# Reading a nanobody interface, one mutant at a time

The target was 4-carboxymuconolactone decarboxylase from Alphaproteobacteria, possibly one domain of it: MTQPKNPPAKDIVRRIAPKFAQLGNEILYGDIWERPELSKRDRSLITCAALVALGRTEQMATHFPLAIENGVSQAEIVEMITHMAFYAGWPAASSAAVRASEIFGAELDD

The starting binder was a 114-residue nanobody: QVQLQESGGGLVQAGGSLRLSCAASGSISDAEYVGWYRQAPGKQREFVAISVEDREPYAGSVKGRFTISRDNAKNTVYLQMNSLEPEDTAVYYCNVLINKDKYWGQGTQVTVSA

Predicted complex (target, then binder):
Amino acid sequence: MTQPKNPPAKDIVRRIAPKFAQLGNEILYGDIWERPELSKRDRSLITCAALVALGRTEQMATHFPLAIENGVSQAEIVEMITHMAFYAGWPAASSAAVRASEIFGAELDD
Amino acid sequence: QVQLQESGGGLVQAGGSLRLSCAASGSISDAEYVGWYRQAPGKQREFVAISVEDREPYAGSVKGRFTISRDNAKNTVYLQMNSLEPEDTAVYYCNVLINKDKYWGQGTQVTVSA
Repeated sequence: MTQPKNPPAKDIVRRIAPKFAQLGNEILYGDIWERPELSKRDRSLITCAALVALGRTEQMATHFPLAIENGVSQAEIVEMITHMAFYAGWPAASSAAVRASEIFGAELDD
Repeated sequence: QVQLQESGGGLVQAGGSLRLSCAASGSISDAEYVGWYRQAPGKQREFVAISVEDREPYAGSVKGRFTISRDNAKNTVYLQMNSLEPEDTAVYYCNVLINKDKYWGQGTQVTVSA
């Protein structure tokens, strides 16, 4: 399949902030995420927890599935959200839980 | 308002392949993400694959066997399913998020026989 012509969000960011996009590809994902001191699984849990704490629900659509790809279970993401309610506050955790339900497409097993 | 219609499901033997299509009634070039989900009888709907930003995360059970893609010129999202297993039997749904609105298709049945 050919790549999509002009995907809107990633194309807009690359056009308006090309250095930001370059650093994301080359340094964040190409270097930091490849460093062996933490596994990709651990990096995904840390990233997801940070997104919960900061209320960044848009980026959860990327990082919750990426965490699954990196070996975090859906149950573990739900448990992380519960854990973060006590460190980041109930509204942030609640928003993350709603977003997790949307992203996973069904009720989660517990 | 976007309507989605899945197609390409059917009966296939284990080890076989299918390609699902999800035709949109309008442009999907502005979609924040597109995704495929599935629901087996008596089970909850589960995530299969999402295309978001420049990444295509997959559920672990399908990674390496399934590939999500899209063709914006045809307003169509695809799921190529290789090395199918009986556990892949489910109704498959596509989903797109456009301008903060989520749209779902009605689903297409995939049945994998041993």

The site was mostly helical. The binder's CDR2 loop lay across the target's Ala61, Thr62, Pro65, Leu66 and Glu69, reaching Lys10 and Tyr29, while its framework and CDR3 met the target's stretch from Glu102 onward. Residues are numbered sequentially along each chain, not by an antibody scheme.

Every structure and binding effect here was computed, and none was measured. Each mutant was built on, and compared with, the best binder so far, called the working design.

## 1. D30W

The binder's Asp30, in CDR1, only grazed the target's Pro8. With D30W, predicted binding was on par with the working design, which stayed unchanged. Tryptophan packed against the target's Asn6 and Ile12, and the binder's Lys102 gained a salt bridge to the target's Glu107. However, the binder's Glu53 lost its hydrogen bond to the target's Thr62, so gains and losses may have cancelled.

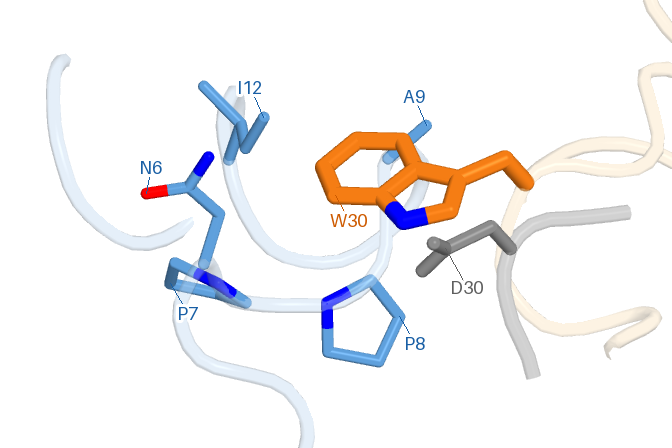
D30W is shown near the target's Asn6, Pro8 and Ile12, with the old side chain gray, the new one orange and target residues blue. In every panel, a dashed line is a polar contact in that particular model; the description keeps to bonds found in a majority of the models.

## 2. Y58W and K102H

The backbone of the binder's Tyr58 hydrogen-bonded to the target's Glu69, and its Lys102 to the backbone of the target's Glu102. With Y58W and K102H, the binder was predicted to bind less tightly, and both were dropped. It could not be placed reliably on the target, leaving no contacts to show which change was responsible.

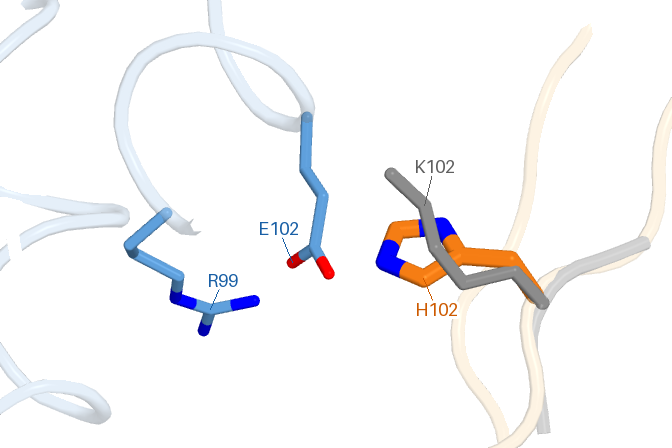
K102H is overlaid on the earlier pose, near the target's Arg99 and Glu102.

## 3. S29T and E53D

The binder's Ser29 brushed the target's Asn6 and Pro8, while its Glu53 hydrogen-bonded to Thr62 and, through its own backbone, to Lys10. Applied to the working design, S29T and E53D were computed to be about neutral and were not kept. Threonine skimmed the target's Lys5. Aspartate held Thr62 but not Lys10, and the binder's Val52 stopped packing on Thr62. A shorter acid seemed adequate here.

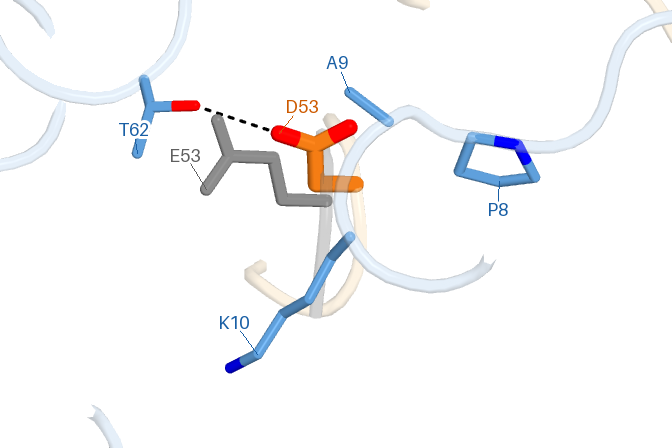
E53D is shown with the target's Ala9, Lys10 and Thr62.

## 4. S29I and K102N

The binder's Ser29 sat at the fringe of the interface, and its Lys102 bonded to the backbone of the target's Glu102. S29I and K102N strengthened predicted binding and entered the working design. Isoleucine made only glancing contact with the target's Pro8 and Ala9, as did asparagine with Glu102. These contacts did not explain the gain, and neither change could be credited alone.

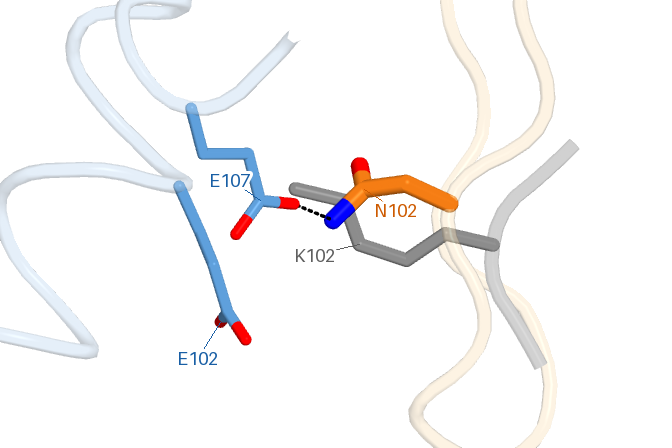
K102N is shown near the target's Glu102 and Glu107.

## 5. I29W and Y33W

In CDR1, Ile29 lay lightly against the target's Pro8 and Ala9, while Tyr33 packed on the target's Ala61 and hydrogen-bonded to the backbone of Glu102. The I29W and Y33W mutant was expected to roughly match the working design and was set aside. Trp29 packed on the target's Pro8 and Ala9, and Trp33 on Ala61, Glu102 and Ile103. The broader rings may have made up for the lost hydrogen bond.

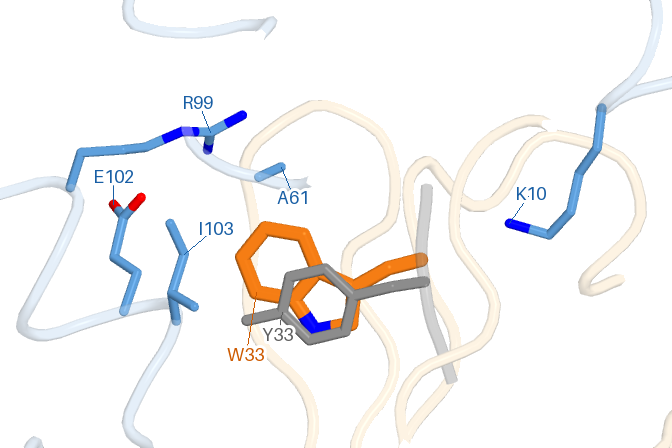
Y33W is shown among the target's Ala61, Glu102 and Ile103.

## 6. Y33G and V52A

The binder's Tyr33 and Val52 both rested on the target's Ala61, with the valine also covering Thr62. With Y33G and V52A, modelled binding was weaker, so neither was retained. No dependable complex emerged. Trimming both side chains probably left this patch uncovered, and glycine could not supply tyrosine's hydroxyl.

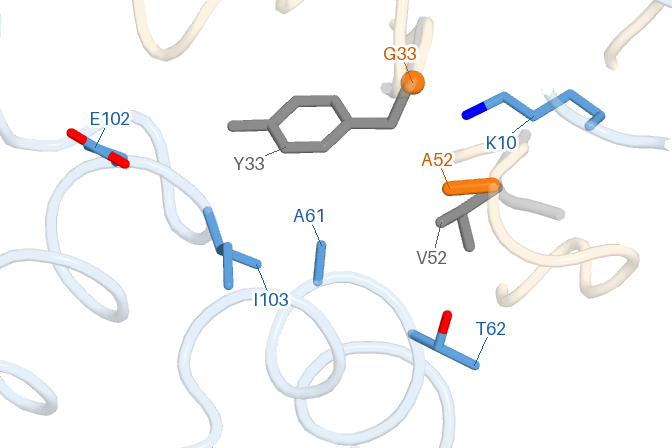
V52A and Y33G are overlaid on the earlier pose, by the target's Ala61, Thr62 and Ile103.

## 7. E53M and P57D

The binder's Glu53 hydrogen-bonded to the target's Thr62, and its Pro57 packed on the target's Pro65 and Leu66. Together, E53M and P57D strongly disfavored predicted binding and were discarded. The binder's position became uncertain. Methionine removed a carboxylate, while aspartate brought charge to a nonpolar patch near the target's Glu69, and either could have been costly.

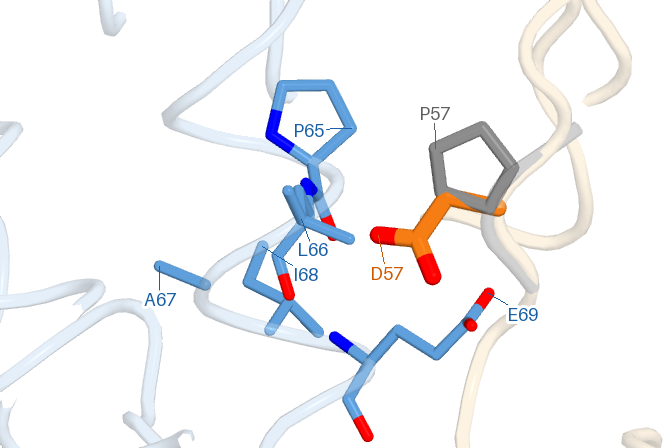
P57D is overlaid on the earlier pose, near the target's Pro65, Leu66 and Glu69.

## 8. R55P

The binder's Arg55, in CDR2, lay against the target's Tyr29. R55P greatly weakened computed binding, and arginine stayed. The mutant had no trustworthy placement. Proline lacks the reach to cover that aromatic ring, and its constrained backbone may also have distorted the loop.

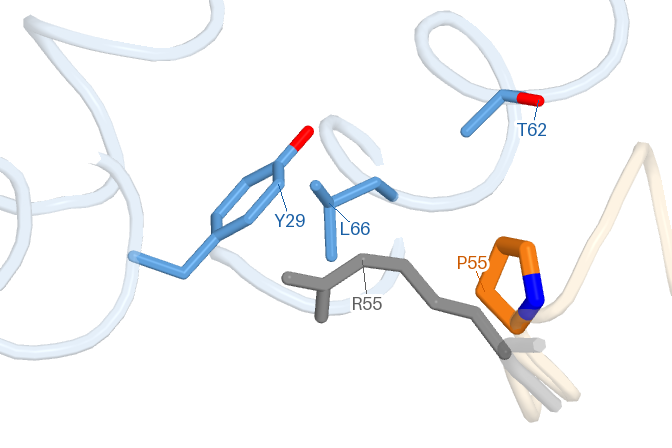
R55P is overlaid on the earlier pose, with the target's Tyr29, Thr62 and Leu66.

## 9. E53H

The binder's Glu53 accepted a hydrogen bond from the target's Thr62, with Lys10 nearby. The E53H mutant was predicted to bind far more loosely than the working design and was rejected. Its binding geometry was unresolved. Since aspartate had been tolerated and the methionine mutant had not, this position probably favored an acid, perhaps because of that lysine's positive charge.

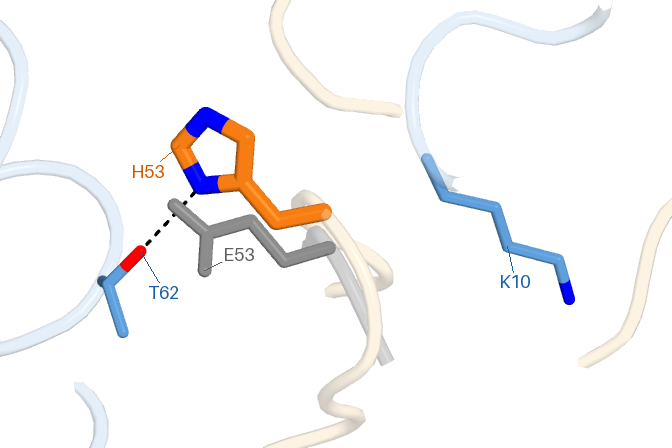
E53H is shown with the target's Lys10 and Thr62.

## 10. I50Y and P57F

The binder's Ile50 and Pro57 both packed on the target's Pro65, with Pro57 also touching Leu66. With I50Y and P57F, predicted binding fell, and the working design stood. No convincing arrangement was found. Two aromatic rings may have been too bulky for a helix surface that compact side chains already covered.

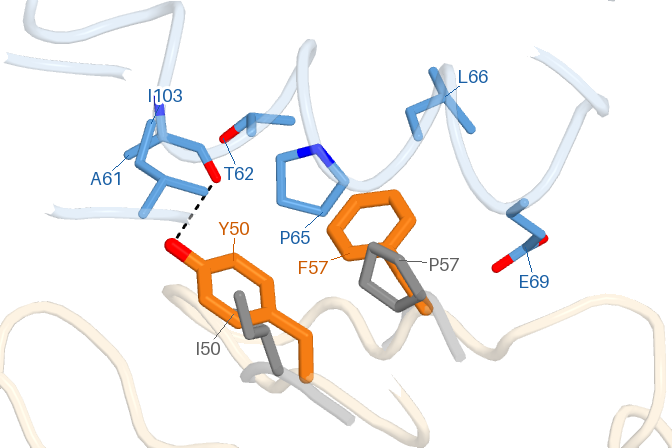
P57F and I50Y are shown around the target's Pro65 and Leu66.

## 11. L97H

The binder's Leu97, in CDR3, made only slight contact with the target's Arg99. Applied to the working design, L97H favored predicted binding and was carried forward. Histidine lightly touched the target's Arg99 and Glu102, and the binder's Tyr33 gained packing on the target's Ile103. A polar ring may have suited these charged neighbors better than leucine, or helped indirectly by settling Tyr33.

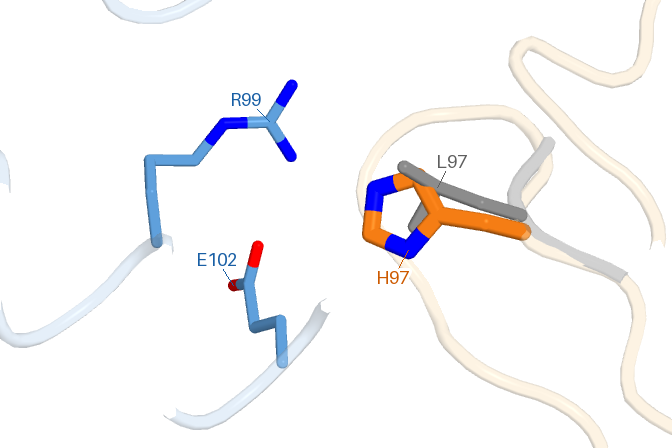
L97H is shown near the target's Arg99 and Glu102.

## 12. I50V and P57Y

The binder's Ile50 and Pro57 still covered the target's Pro65, and Pro57 its Leu66. I50V and P57Y weakened modelled binding and were not adopted. Both kept those contacts, and tyrosine added the target's Thr62, but the binder shifted. Its Glu53 lost the bond to Thr62, and its Arg55 left the target's Tyr29, bonding to Asn25 and approaching the like-charged Lys10. The extra bulk may have displaced CDR2.

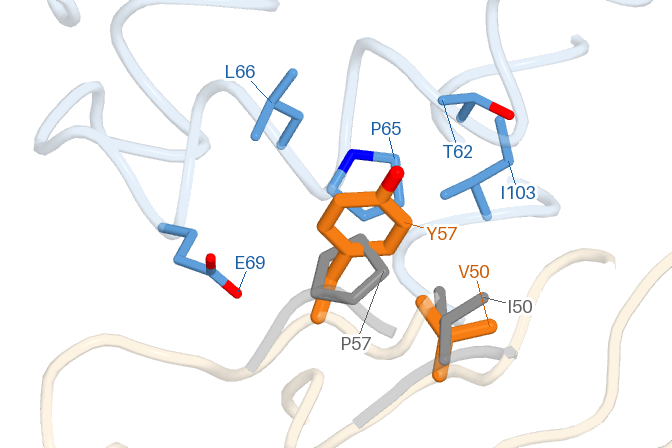
P57Y and I50V are shown against the target's Thr62, Pro65 and Leu66.

## 13. P57E and Y58H

The binder's Pro57 sat on the target's Pro65 and Leu66, and the backbone of its Tyr58 bonded to the target's Glu69. The P57E and Y58H mutant was predicted to bind much more weakly and was dropped. Those contacts survived, but the new glutamate lay close to Glu69, suggesting repulsion between acids. The binder's Glu53 and Arg55 also lost their holds on the target's Thr62 and Tyr29, respectively.

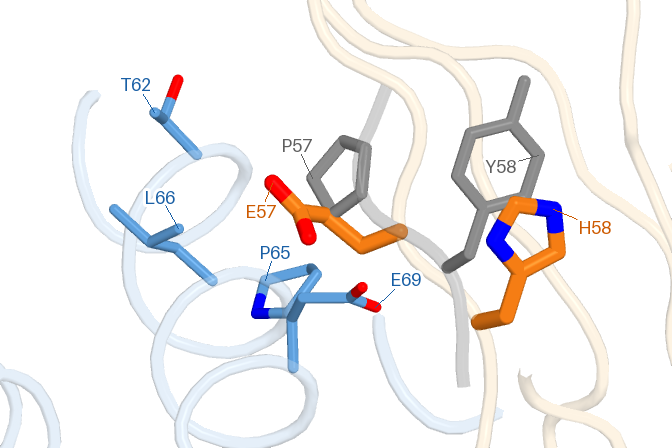
P57E and Y58H are shown with the target's Pro65, Leu66 and Glu69.

## 14. Y33P and N102D

The binder's Tyr33 packed on the target's Ala61 and Ile103 and bonded to the backbone of Glu102, while its Asn102 skimmed the target's Glu102 and Glu107. With Y33P and N102D, expected binding dropped sharply, and neither was kept. The complex could not be modelled with assurance. Losing the aromatic ring and adding an acid beside two glutamates were both plausible causes.

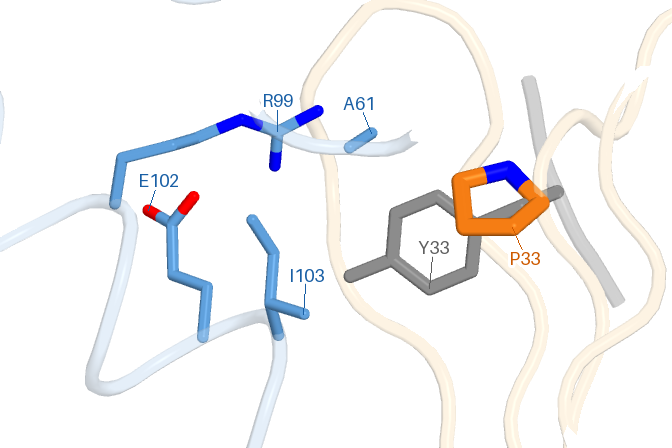
Y33P is shown near the target's Ala61, Glu102 and Ile103.

## 15. Y33R

The ring of the binder's Tyr33 still spanned the target's Ala61 and Ile103, with a hydrogen bond to the backbone of Glu102. Applied alone, Y33R strongly disfavored computed binding, so tyrosine remained. Arginine formed a salt bridge with the target's Glu102, and the binder's Asp54 gained another with Lys10. But the ring's packing vanished, as did the binder's Val52 contact with Ala61 and its Glu32 salt bridge to Arg99. Aromatic coverage, which tryptophan had preserved, apparently mattered more than new charge pairs.

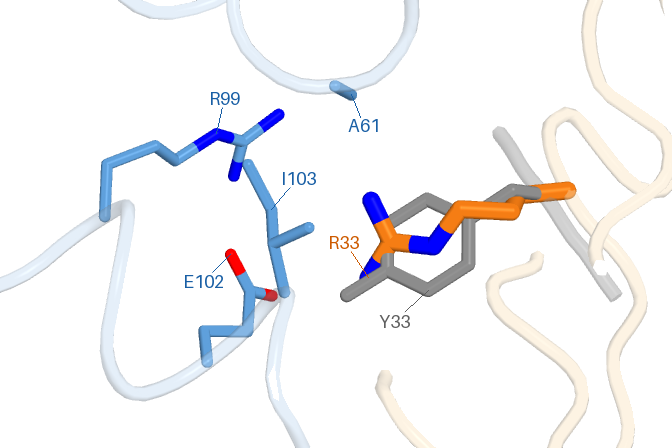
Y33R is shown with the target's Ala61, Arg99, Glu102 and Ile103.

## 16. D54V and E56I

In the working design, Asp54 only brushed the target's Asn25, and Glu56 its Glu69. D54V and E56I greatly weakened predicted binding and were discarded. No reliable placement resulted, and such faint contacts could not explain the loss. Two beta-branched residues, which restrict the backbone, may have strained the CDR2 turn.

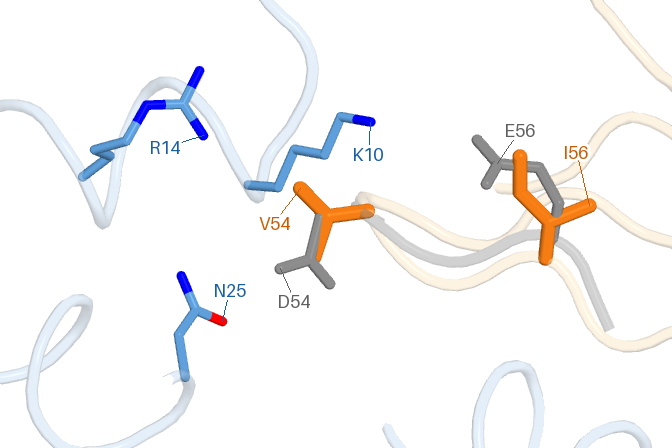
D54V and E56I are overlaid on the earlier pose, with the target's Lys10, Arg14 and Asn25.

## 17. E53D and D54L

The binder's Glu53 bonded to the target's Thr62, while its Asp54 hardly reached the target's Asn25. The E53D and D54L mutant was predicted to bind more tightly and became the working design. The binder shifted: Asp53 left Thr62, packed on the target's Ala9 and hydrogen-bonded to the backbone of Ala9 and Lys10, while Leu54 packed on Pro8 and Lys10. The binder's Asp30 engaged the target's Pro4 and Lys5, although its Arg45 and Trp104 lost the target's Leu108. The pair probably gripped the target's N-terminal segment better, but leucine was never tested alone.

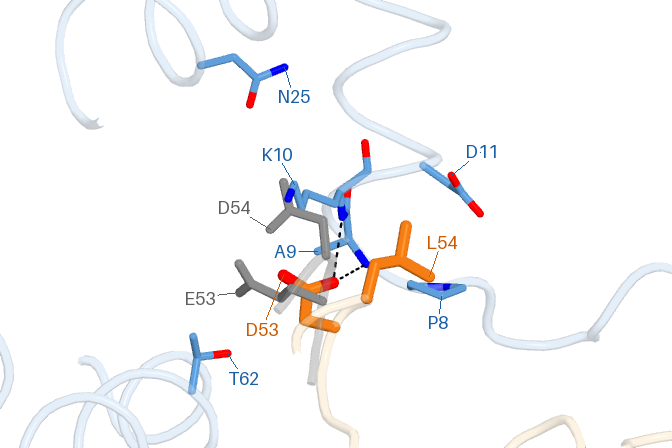
E53D and D54L are shown with the target's Pro8, Ala9, Lys10 and Thr62.

## What the target wanted

The best design overall carried S29I, E53D, D54L, L97H and K102N: QVQLQESGGGLVQAGGSLRLSCAASGSIIDAEYVGWYRQAPGKQREFVAISVDLREPYAGSVKGRFTISRDNAKNTVYLQMNSLEPEDTAVYYCNVHINKDNYWGQGTQVTVSA

It was predicted to bind far better than the starting nanobody, with moderate confidence in the modelled interface.

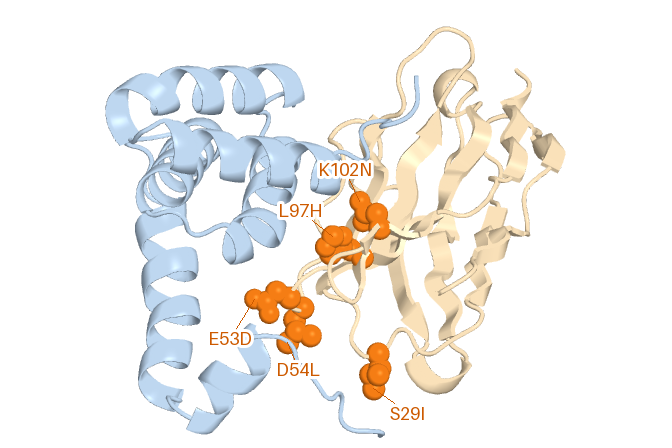
The final complex is shown with the target pale blue, the binder pale orange and the changed side chains as orange spheres.

The predictions favored an aromatic residue at binder position 33, covering the target's Ala61 and Ile103, and compact nonpolar residues at 50, 52 and 57, against Ala61, Thr62, Pro65 and Leu66. They favored an acid at 53 and arginine at 55, the latter against the target's Tyr29. Aspartate at 53 with leucine at 54 suited the target's Pro8 to Lys10. In CDR3, they favored histidine at 97 and, alongside isoleucine at 29, asparagine at 102.

Unchanged binder residues supplied the remaining support: Tyr37 and Phe47 packed on the target's nonpolar surface, Asp30 bonded to its N-terminal backbone, and Glu32 and Lys63 paired with its Arg99 and Glu69, respectively.

The predictions disfavored losing the ring at binder position 33, histidine at 53 and proline at 55. Acids or large rings at 57, and the beta-branched pair at 54 and 56, also fared poorly, though that evidence came only from double mutants.